# Fitting a minibinder to a histidine kinase

How can one small protein suit a helical surface where charges, aromatic rings, amides and greasy side chains lie close together? Burying nonpolar surface helps, but polar groups that lose their water need new partners. That is the problem at this site on a histidine kinase from Anaerocolumna.

Target sequence: MVNNMQEESLKIKQLEALEELYHYSQKLIPAIETVSGELRGNGQEDTDEYLKSILNGINWIIEVLNRTMDLVNVGEVIIDKEKINLVIHDLGEAIKGKNDEMIAEALTKEVLPFIVDSSIRAAVLTNQILN

Starting binder: DESFFAGLSEEGLEEAVRELEEADEPDFEIVEAVLEAAESAGNESATRRAKRVWLRAAFSSISLSLIASLSSSSSSLVIIANPDLN

Co-folded model of the target and the binder:
Amino acid sequence: MVNNMQEESLKIKQLEALEELYHYSQKLIPAIETVSGELRGNGQEDTDEYLKSILNGINWIIEVLNRTMDLVNVGEVIIDKEKINLVIHDLGEAIKGKNDEMIAEALTKEVLPFIVDSSIRAAVLTNQILN
Amino acid sequence: DESFFAGLSEEGLEEAVRELEEADEPDFEIVEAVLEAAESAGNESATRRAKRVWLRAAFSSISLSLIASLSSSSSSLVIIANPDLN
């Protein structure tokens, strides 16, 4: 039988990762909106660097979710893997095409709702917000 | 609302942000302090720039050992394929 202390230790670490996801998302969400506006016409000389930081941040959130999916989706499917993988594919294609408008659209209409939903679920699981 | 510190002057805030942008591995506590100062001053440009640094600096403080200690699920989300600097 798997050691109950190992299972509880794993869950504690998963909850710690979800708490960090919540805190990171509080900065990432408005940053996505800022960069998306810059891509649509208010570009600055460091907009591409800012976008790369955001993409790395999204990848980090994905890595956390991949390691916490069983906890996040307990009781109800909050994160739909097949839907999210299509979102990430669409963003990747827009990036490969260097199409600023399509990148901004994918970020705001598809990625941002995913980040927000993940952040809210993490906040509930880690007692950062009340139900 | 009270400030924790005598506020940095606009010139001091600009210098602090520039130093963070230039650092390869800025001290995360300093990054957070500068971001908070920029937000409190209502300086939109400094806030944006400090937040950009925050987003890349946060990984050094929170992520690597914690993520390494967790196993990924067998059915995983795909990460973004960055086209990188080719």

All structures and changes in binding here are predicted, not measured. Each round makes its substitutions in the binder and is compared with the best design so far.

## Helices 2 and 3 and the loop beyond

What are leucine 35 to arginine, alanine 58 to methionine and serine 73 to tyrosine likely to do to binding? Likely diminish it. In helix 2, the binder's Arg35 leaves the target's Lys27, perhaps through repulsion. Position 58 still touches the target's Tyr24, but loop position 73 trades hydrogen bonds to the target's Asn66 for packing alone.

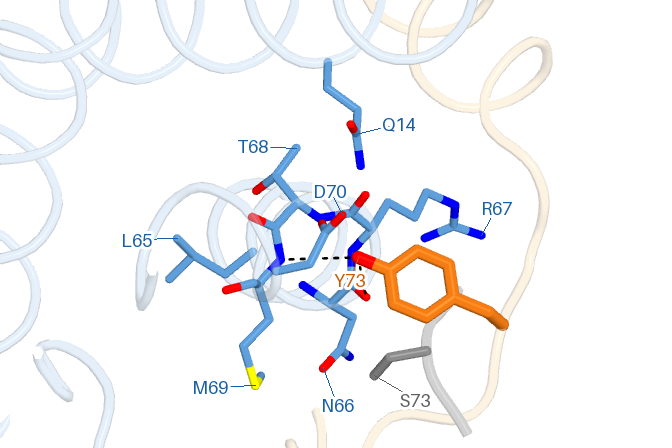
Serine 73 to tyrosine near the target's Asn66 and Arg67, with the old side chain gray, the new one orange and target residues blue. Throughout, dashed lines are the polar contacts of just the one model drawn; a bond that most other predictions lack is treated as absent in the text.

Are serine 69 to glutamate and proline 83 to leucine expected to increase affinity? No change is expected. The binder's Glu69 gains a salt bridge to the target's Lys13, and its Leu83 reaches the target's Leu55 and Asn56. New contacts need not mean a better design.

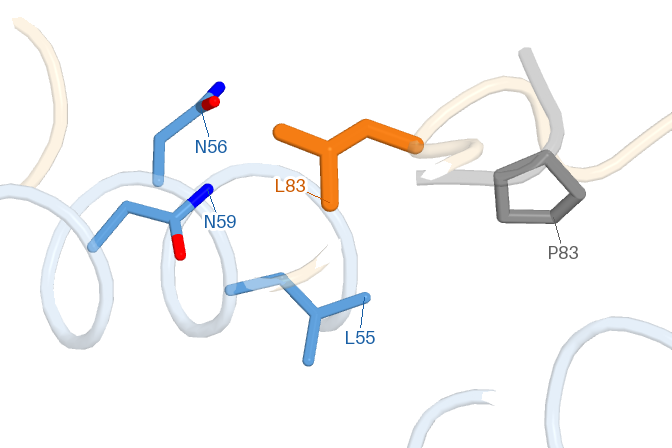
Proline 83 to leucine near the target's Leu55 and Asn56, with the old binder laid onto the new pose.

If leucine 35 to isoleucine, phenylalanine 59 to tryptophan and leucine 77 to phenylalanine were made, would binding suffer? Yes, the prediction is much worse. Position 35 loses the target's Lys27, and position 59 loses the target's Gly57 and Trp60. Loop position 77 abandons the pocket around the target's Leu65, Met69 and Ile84 for Arg67. The blame cannot be separated.

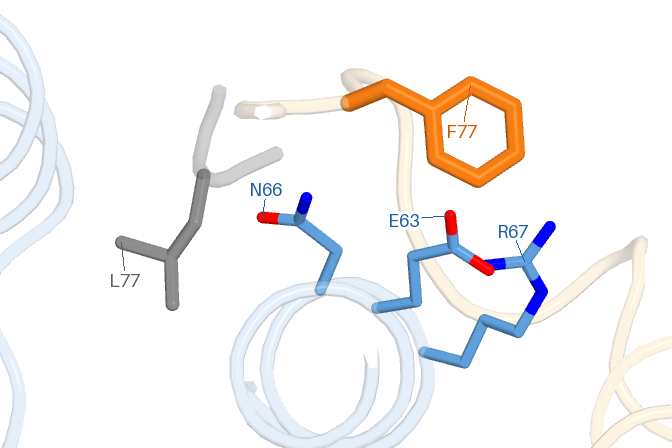
Leucine 77 to phenylalanine near the target's Asn66 and Arg67, with the old binder laid onto the new pose.

Would leucine 35 to tyrosine with alanine 58 to glycine be a step backward? The prediction is more like standing still. The binder's Tyr35 keeps the contact with the target's Lys27, while its Gly58 only grazes the target's Tyr24.

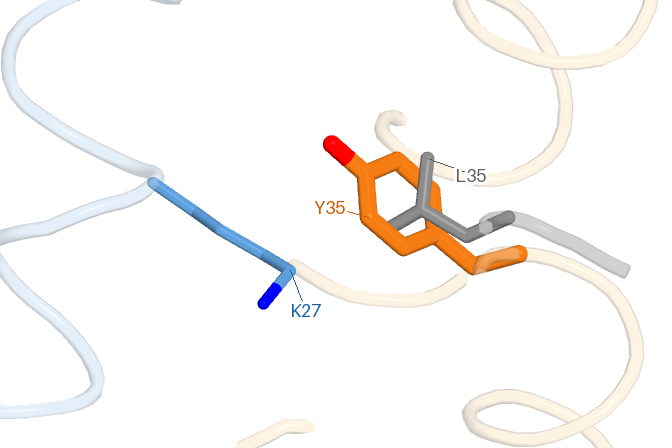
Leucine 35 to tyrosine beside the target's Lys27.

## Helix 3 around the target's Tyr50

How does a binder with lysine 51 to glutamate and leucine 55 to glycine compare with the best design so far? It probably underperforms by a wide margin. The binder's Leu55 lies against the target's Tyr24, Lys27, Leu28 and Tyr50, and glycine gives up nearly all of that. Position 51 touches little before or after, so the lost packing seems the likelier cause.

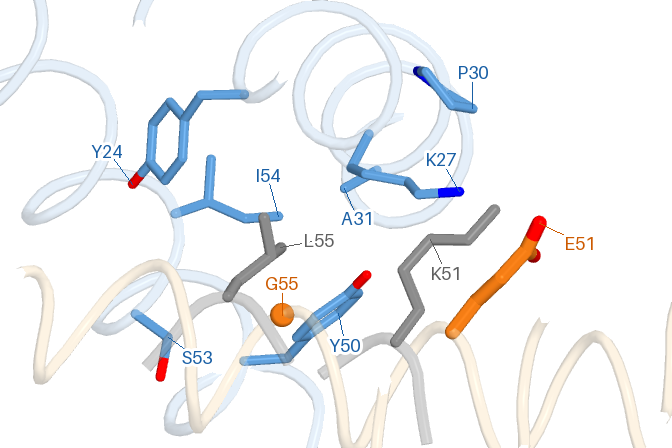
Leucine 55 to glycine and lysine 51 to glutamate near the target's Tyr24, Lys27 and Tyr50.

Do arginine 48 to glycine and leucine 55 to phenylalanine damage the interface? Yes, binding likely suffers. Position 48 loses its salt bridges to the target's Glu38 and Asp46. The ring at 55 reaches the target's Ala31, but the backbone hydrogen bond to the target's Tyr24 disappears.

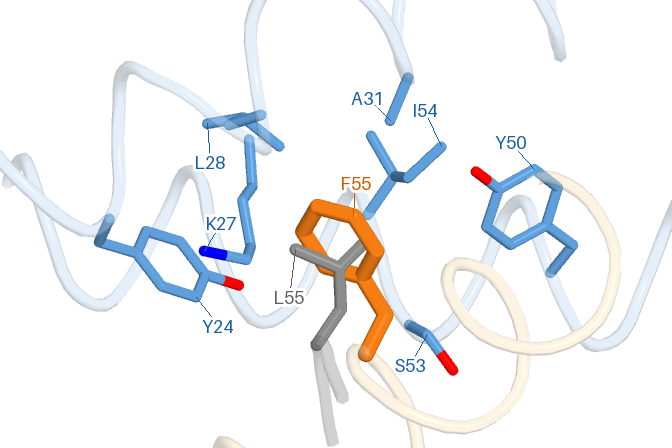
Leucine 55 to phenylalanine among the target's Tyr24, Leu28 and Ala31.

What are lysine 51 to serine and serine 76 to glycine likely to do to binding? Likely nothing. Neither original side chain does more than brush the target. The backbone of the binder's Gly76 now hydrogen-bonds to the target's Asn66 and Asn85, without evident benefit.

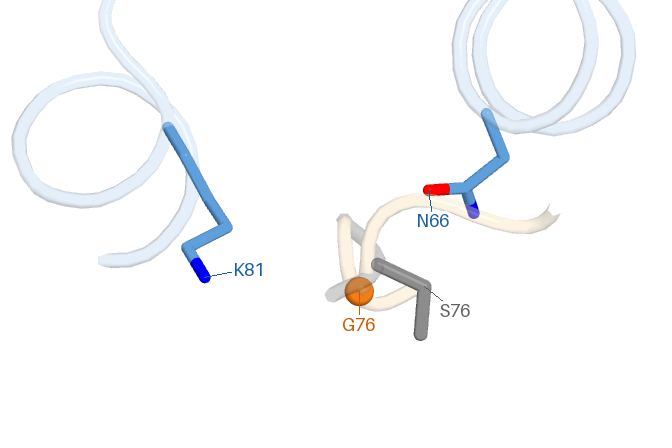
Serine 76 to glycine near the target's Asn66 and Lys81.

Are lysine 51 to arginine and arginine 56 to aspartate expected to increase affinity? Yes, an increase is expected, and both are carried forward. The binder's Arg51 settles against the target's Lys27, Pro30 and Ala31, which lysine only skimmed; its broad guanidinium group may cover them better. The binder's Asp56 turns a glancing contact with the target's Ser53 into a hydrogen bond.

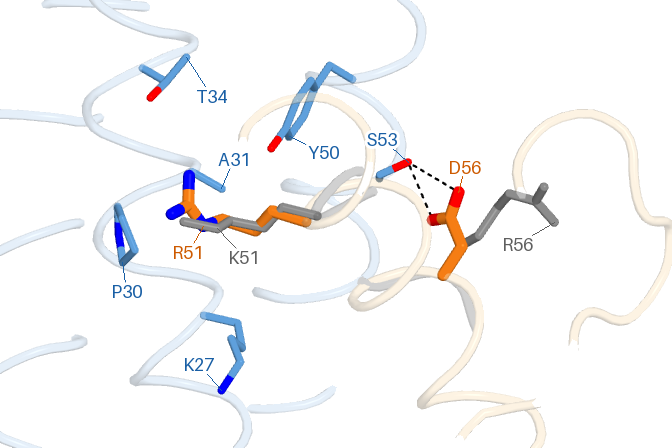
Lysine 51 to arginine and arginine 56 to aspartate near the target's Lys27, Pro30, Ala31 and Ser53.

## Along helix 3 and into the loop

If isoleucine 62 to proline, leucine 77 to tryptophan and aspartate 84 to serine were made, would binding suffer? No, it is predicted to hold steady. The binder's Trp77 stays against the target's Met69, Lys81 and Ile84, though its backbone no longer bonds to the target's Asn66. Positions 62 and 84 have little contact to lose.

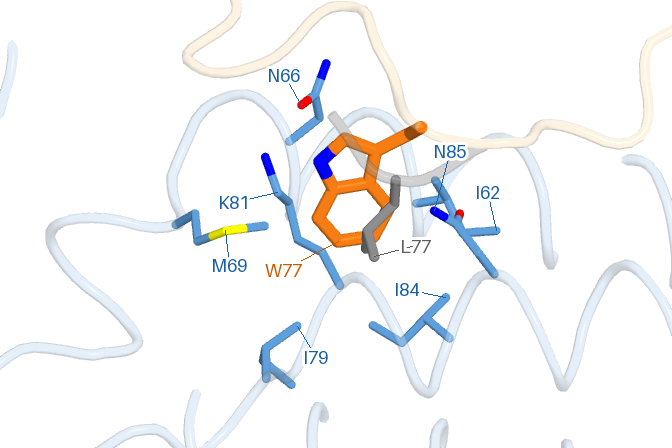
Leucine 77 to tryptophan among the target's Met69, Lys81 and Ile84.

Would phenylalanine 59 to tyrosine with alanine 81 to valine be a step backward? No, the modelled binding barely moves. The ring at 59 leaves the target's Tyr24 and Gly57 but keeps Asn56 and Trp60. Position 81 stays clear of the target.

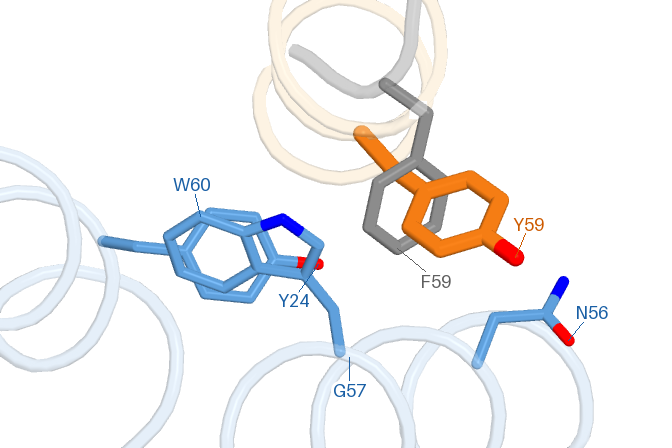
Phenylalanine 59 to tyrosine beside the target's Asn56 and Trp60.

How do arginine 51 to glutamate and leucine 70 to phenylalanine fare against the best design so far? They probably underperform it. Position 51 lets go of the target's Lys27, Pro30 and Ala31. Loop position 70 loses the target's Lys13 and Gln14, keeping only packing against Arg67. Either loss could matter.

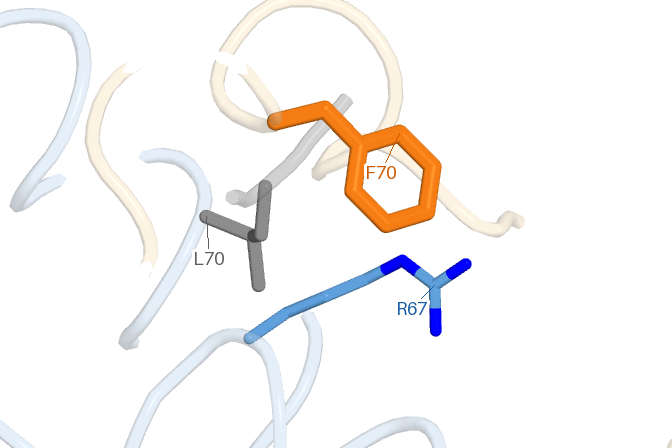
Leucine 70 to phenylalanine beside the target's Arg67, with the old binder laid onto the new pose.

Do arginine 48 to phenylalanine and serine 76 to leucine harm the interface? Yes, binding likely suffers. The binder's Phe48 packs against the target's Thr34, Val35 and Tyr50 but cannot pair with Glu38 or Asp46. Position 76 gains a backbone hydrogen bond to the target's Asn85, so the missing charge is the likelier culprit.

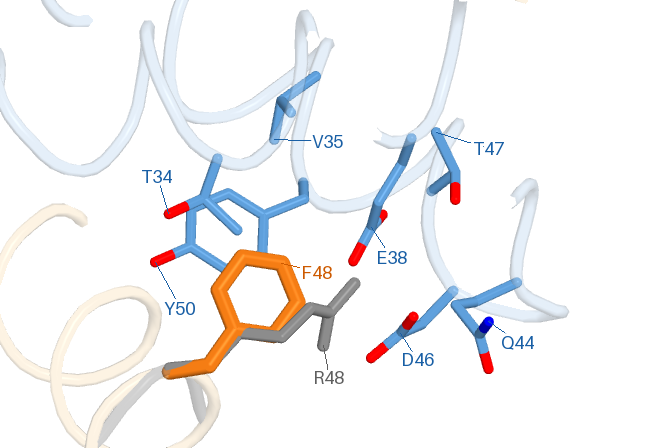
Arginine 48 to phenylalanine near the target's Glu38, Asp46 and Tyr50.

What are leucine 55 to phenylalanine and alanine 58 to glutamate likely to do to binding? Likely diminish it greatly. The binder's Phe55 again lacks the backbone hydrogen bond to the target's Tyr24. Its Glu58 gives up packing on that ring and approaches the target's Glu20, where like charges may repel.

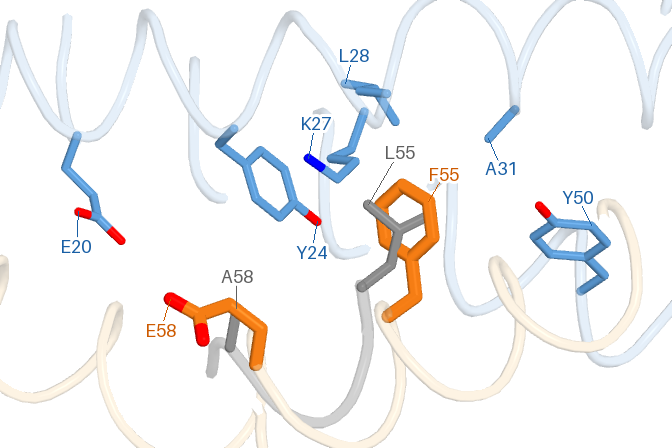
Leucine 55 to phenylalanine and alanine 58 to glutamate near the target's Glu20 and Tyr24.

## The loop and its helical neighbors

Are leucine 77 to phenylalanine and proline 83 to isoleucine expected to increase affinity? No change is expected. This time the binder's Phe77 stays against the target's Met69 and Ile84, suggesting that the ring alone does not explain its earlier displacement. The binder's Ile83 adds a contact with the target's Ile95.

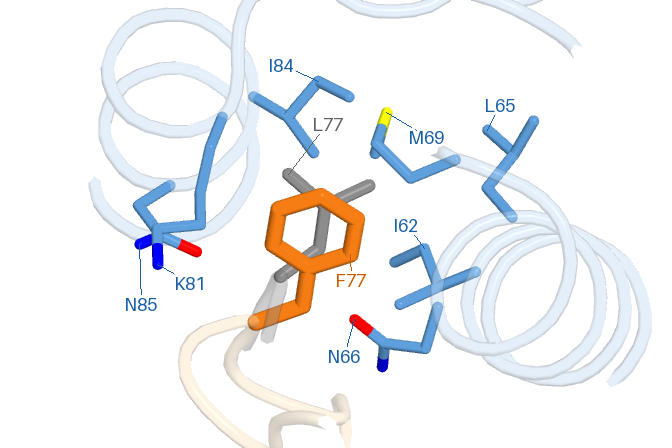
Leucine 77 to phenylalanine among the target's Ile62, Met69 and Ile84.

If serine 63 to glutamine and valine 78 to isoleucine were made, would binding suffer? No, it is expected to hold. Position 63 still touches the target's Trp60. Position 78 keeps its backbone hydrogen bond to the target's Asn85 and extends to Ile88.

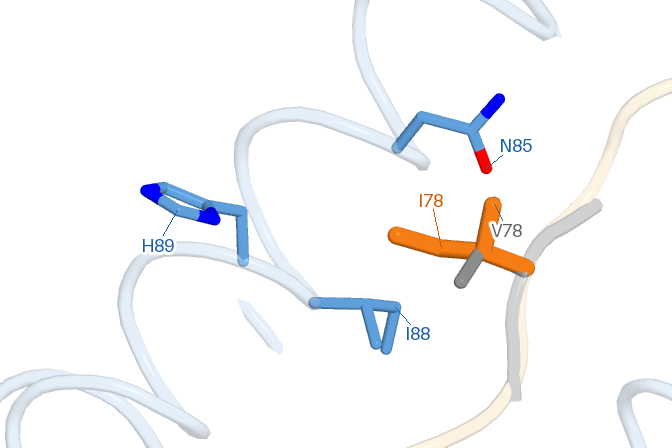
Valine 78 to isoleucine beside the target's Asn85 and Ile88.

Would aspartate 56 to arginine with serine 75 to aspartate be a step backward? The prediction is essentially unchanged. Position 56 loses its hydrogen bond to the target's Ser53, and position 75 its faint contact with the target's Lys81. This hints that the binder's Arg51 supplied more of the earlier gain.

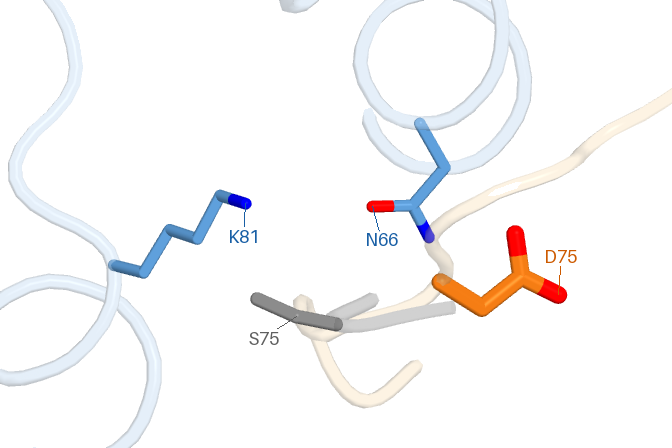
Serine 75 to aspartate near the target's Asn66 and Lys81.

How do arginine 48 to glutamate and valine 78 to serine compare with the best design so far? They probably underperform it. Position 48 swaps its salt bridges for a like charge near the target's Glu38. Position 78 loses packing on the target's Asn85 but keeps the hydrogen bond. Each replacement of the binder's Arg48 has accompanied a decline, though always alongside another substitution.

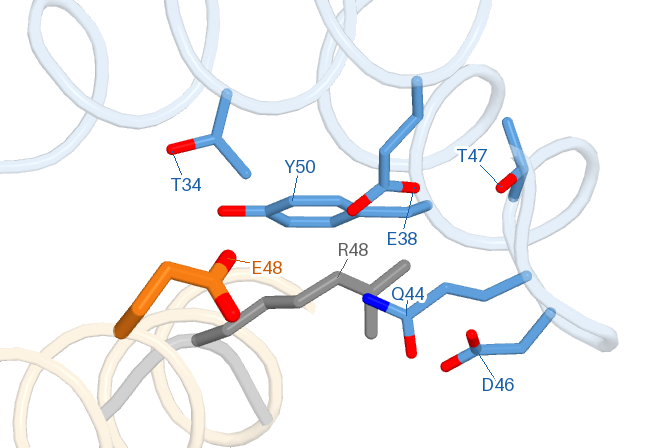
Arginine 48 to glutamate near the target's Glu38 and Asp46.

Do leucine 66 to proline and serine 75 to methionine damage the interface? No, binding likely holds. Position 66 keeps the target's Lys13 but loses Glu16 and Ala17, while the binder's Met75 reaches the target's Leu65, Met69 and Ile84. Gain and loss may cancel.

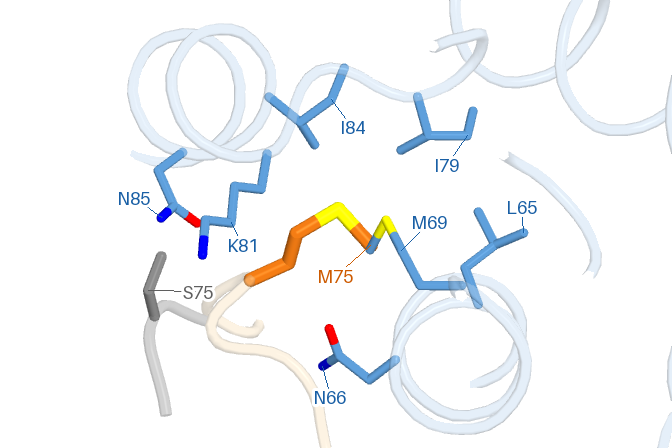
Serine 75 to methionine among the target's Leu65, Met69 and Ile84, with the old binder laid onto the new pose.

What are isoleucine 62 to leucine, serine 63 to arginine and isoleucine 80 to valine likely to do to binding? Likely enhance it, and all are kept. Where isoleucine only grazed the target's Glu20, the binder's Leu62 packs against Glu20, Tyr24 and Trp60, its backbone hydrogen-bonding to Trp60. Position 63 withdraws from that ring. Position 80 shifts from the target's Leu55 and Ile58 to Ile88 and Leu91, keeping its backbone bond to the target's Asn59. The fit at 62 is a plausible cause, but is not isolated.

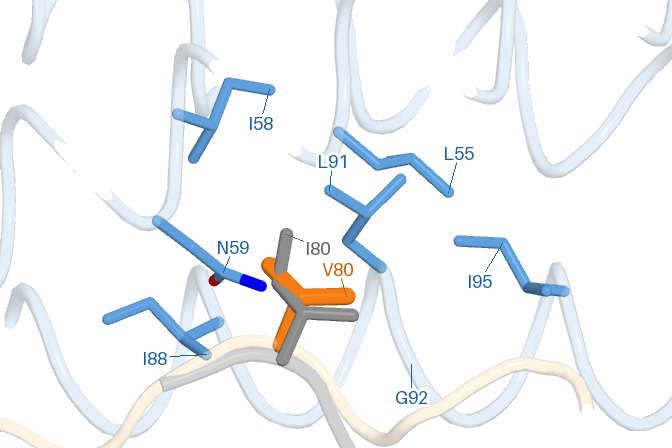
Isoleucine 80 to valine near the target's Asn59, Ile88 and Leu91.

## What this target wants

The best design overall carries Arg51, Asp56, Leu62, Arg63 and Val80, and is predicted to bind better than the starting binder.

Its sequence: DESFFAGLSEEGLEEAVRELEEADEPDFEIVEAVLEAAESAGNESATRRARRVWLDAAFSSLRLSLIASLSSSSSSLVIVANPDLN

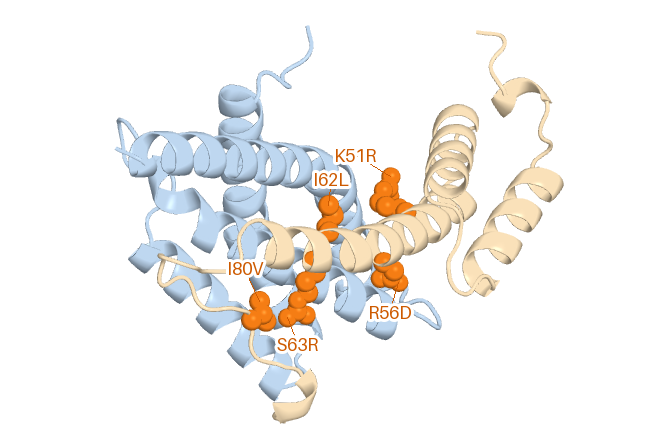
The whole final complex, with the target pale blue, the binder pale orange and side chains that differ from the start as orange spheres.

Because substitutions came in groups, preferences at single positions are inferences. In binder helix 3, the predictions favor arginine at 48, facing the target's Glu38 and Asp46, with arginine at 52 also pairing with Asp46. They favor arginine at 51 against the target's Lys27, Pro30 and Ala31. Around the target's Tyr24 and Trp60, they favor leucine at 55 and 62, a small residue at 58, and phenylalanine or tyrosine at 59. In helix 2, leucine or tyrosine at 35 keeps contact with the target's Lys27.

In the binder's loop, the predictions favor leucine at 70, a sizable nonpolar side chain at 77 and a branched one at 80, with backbone hydrogen bonds to the target's Asn59, Asn66 and Asn85. They argue against removing the positive charge at 48, glycine or phenylalanine at 55, and glutamate at 48, 51 or 58.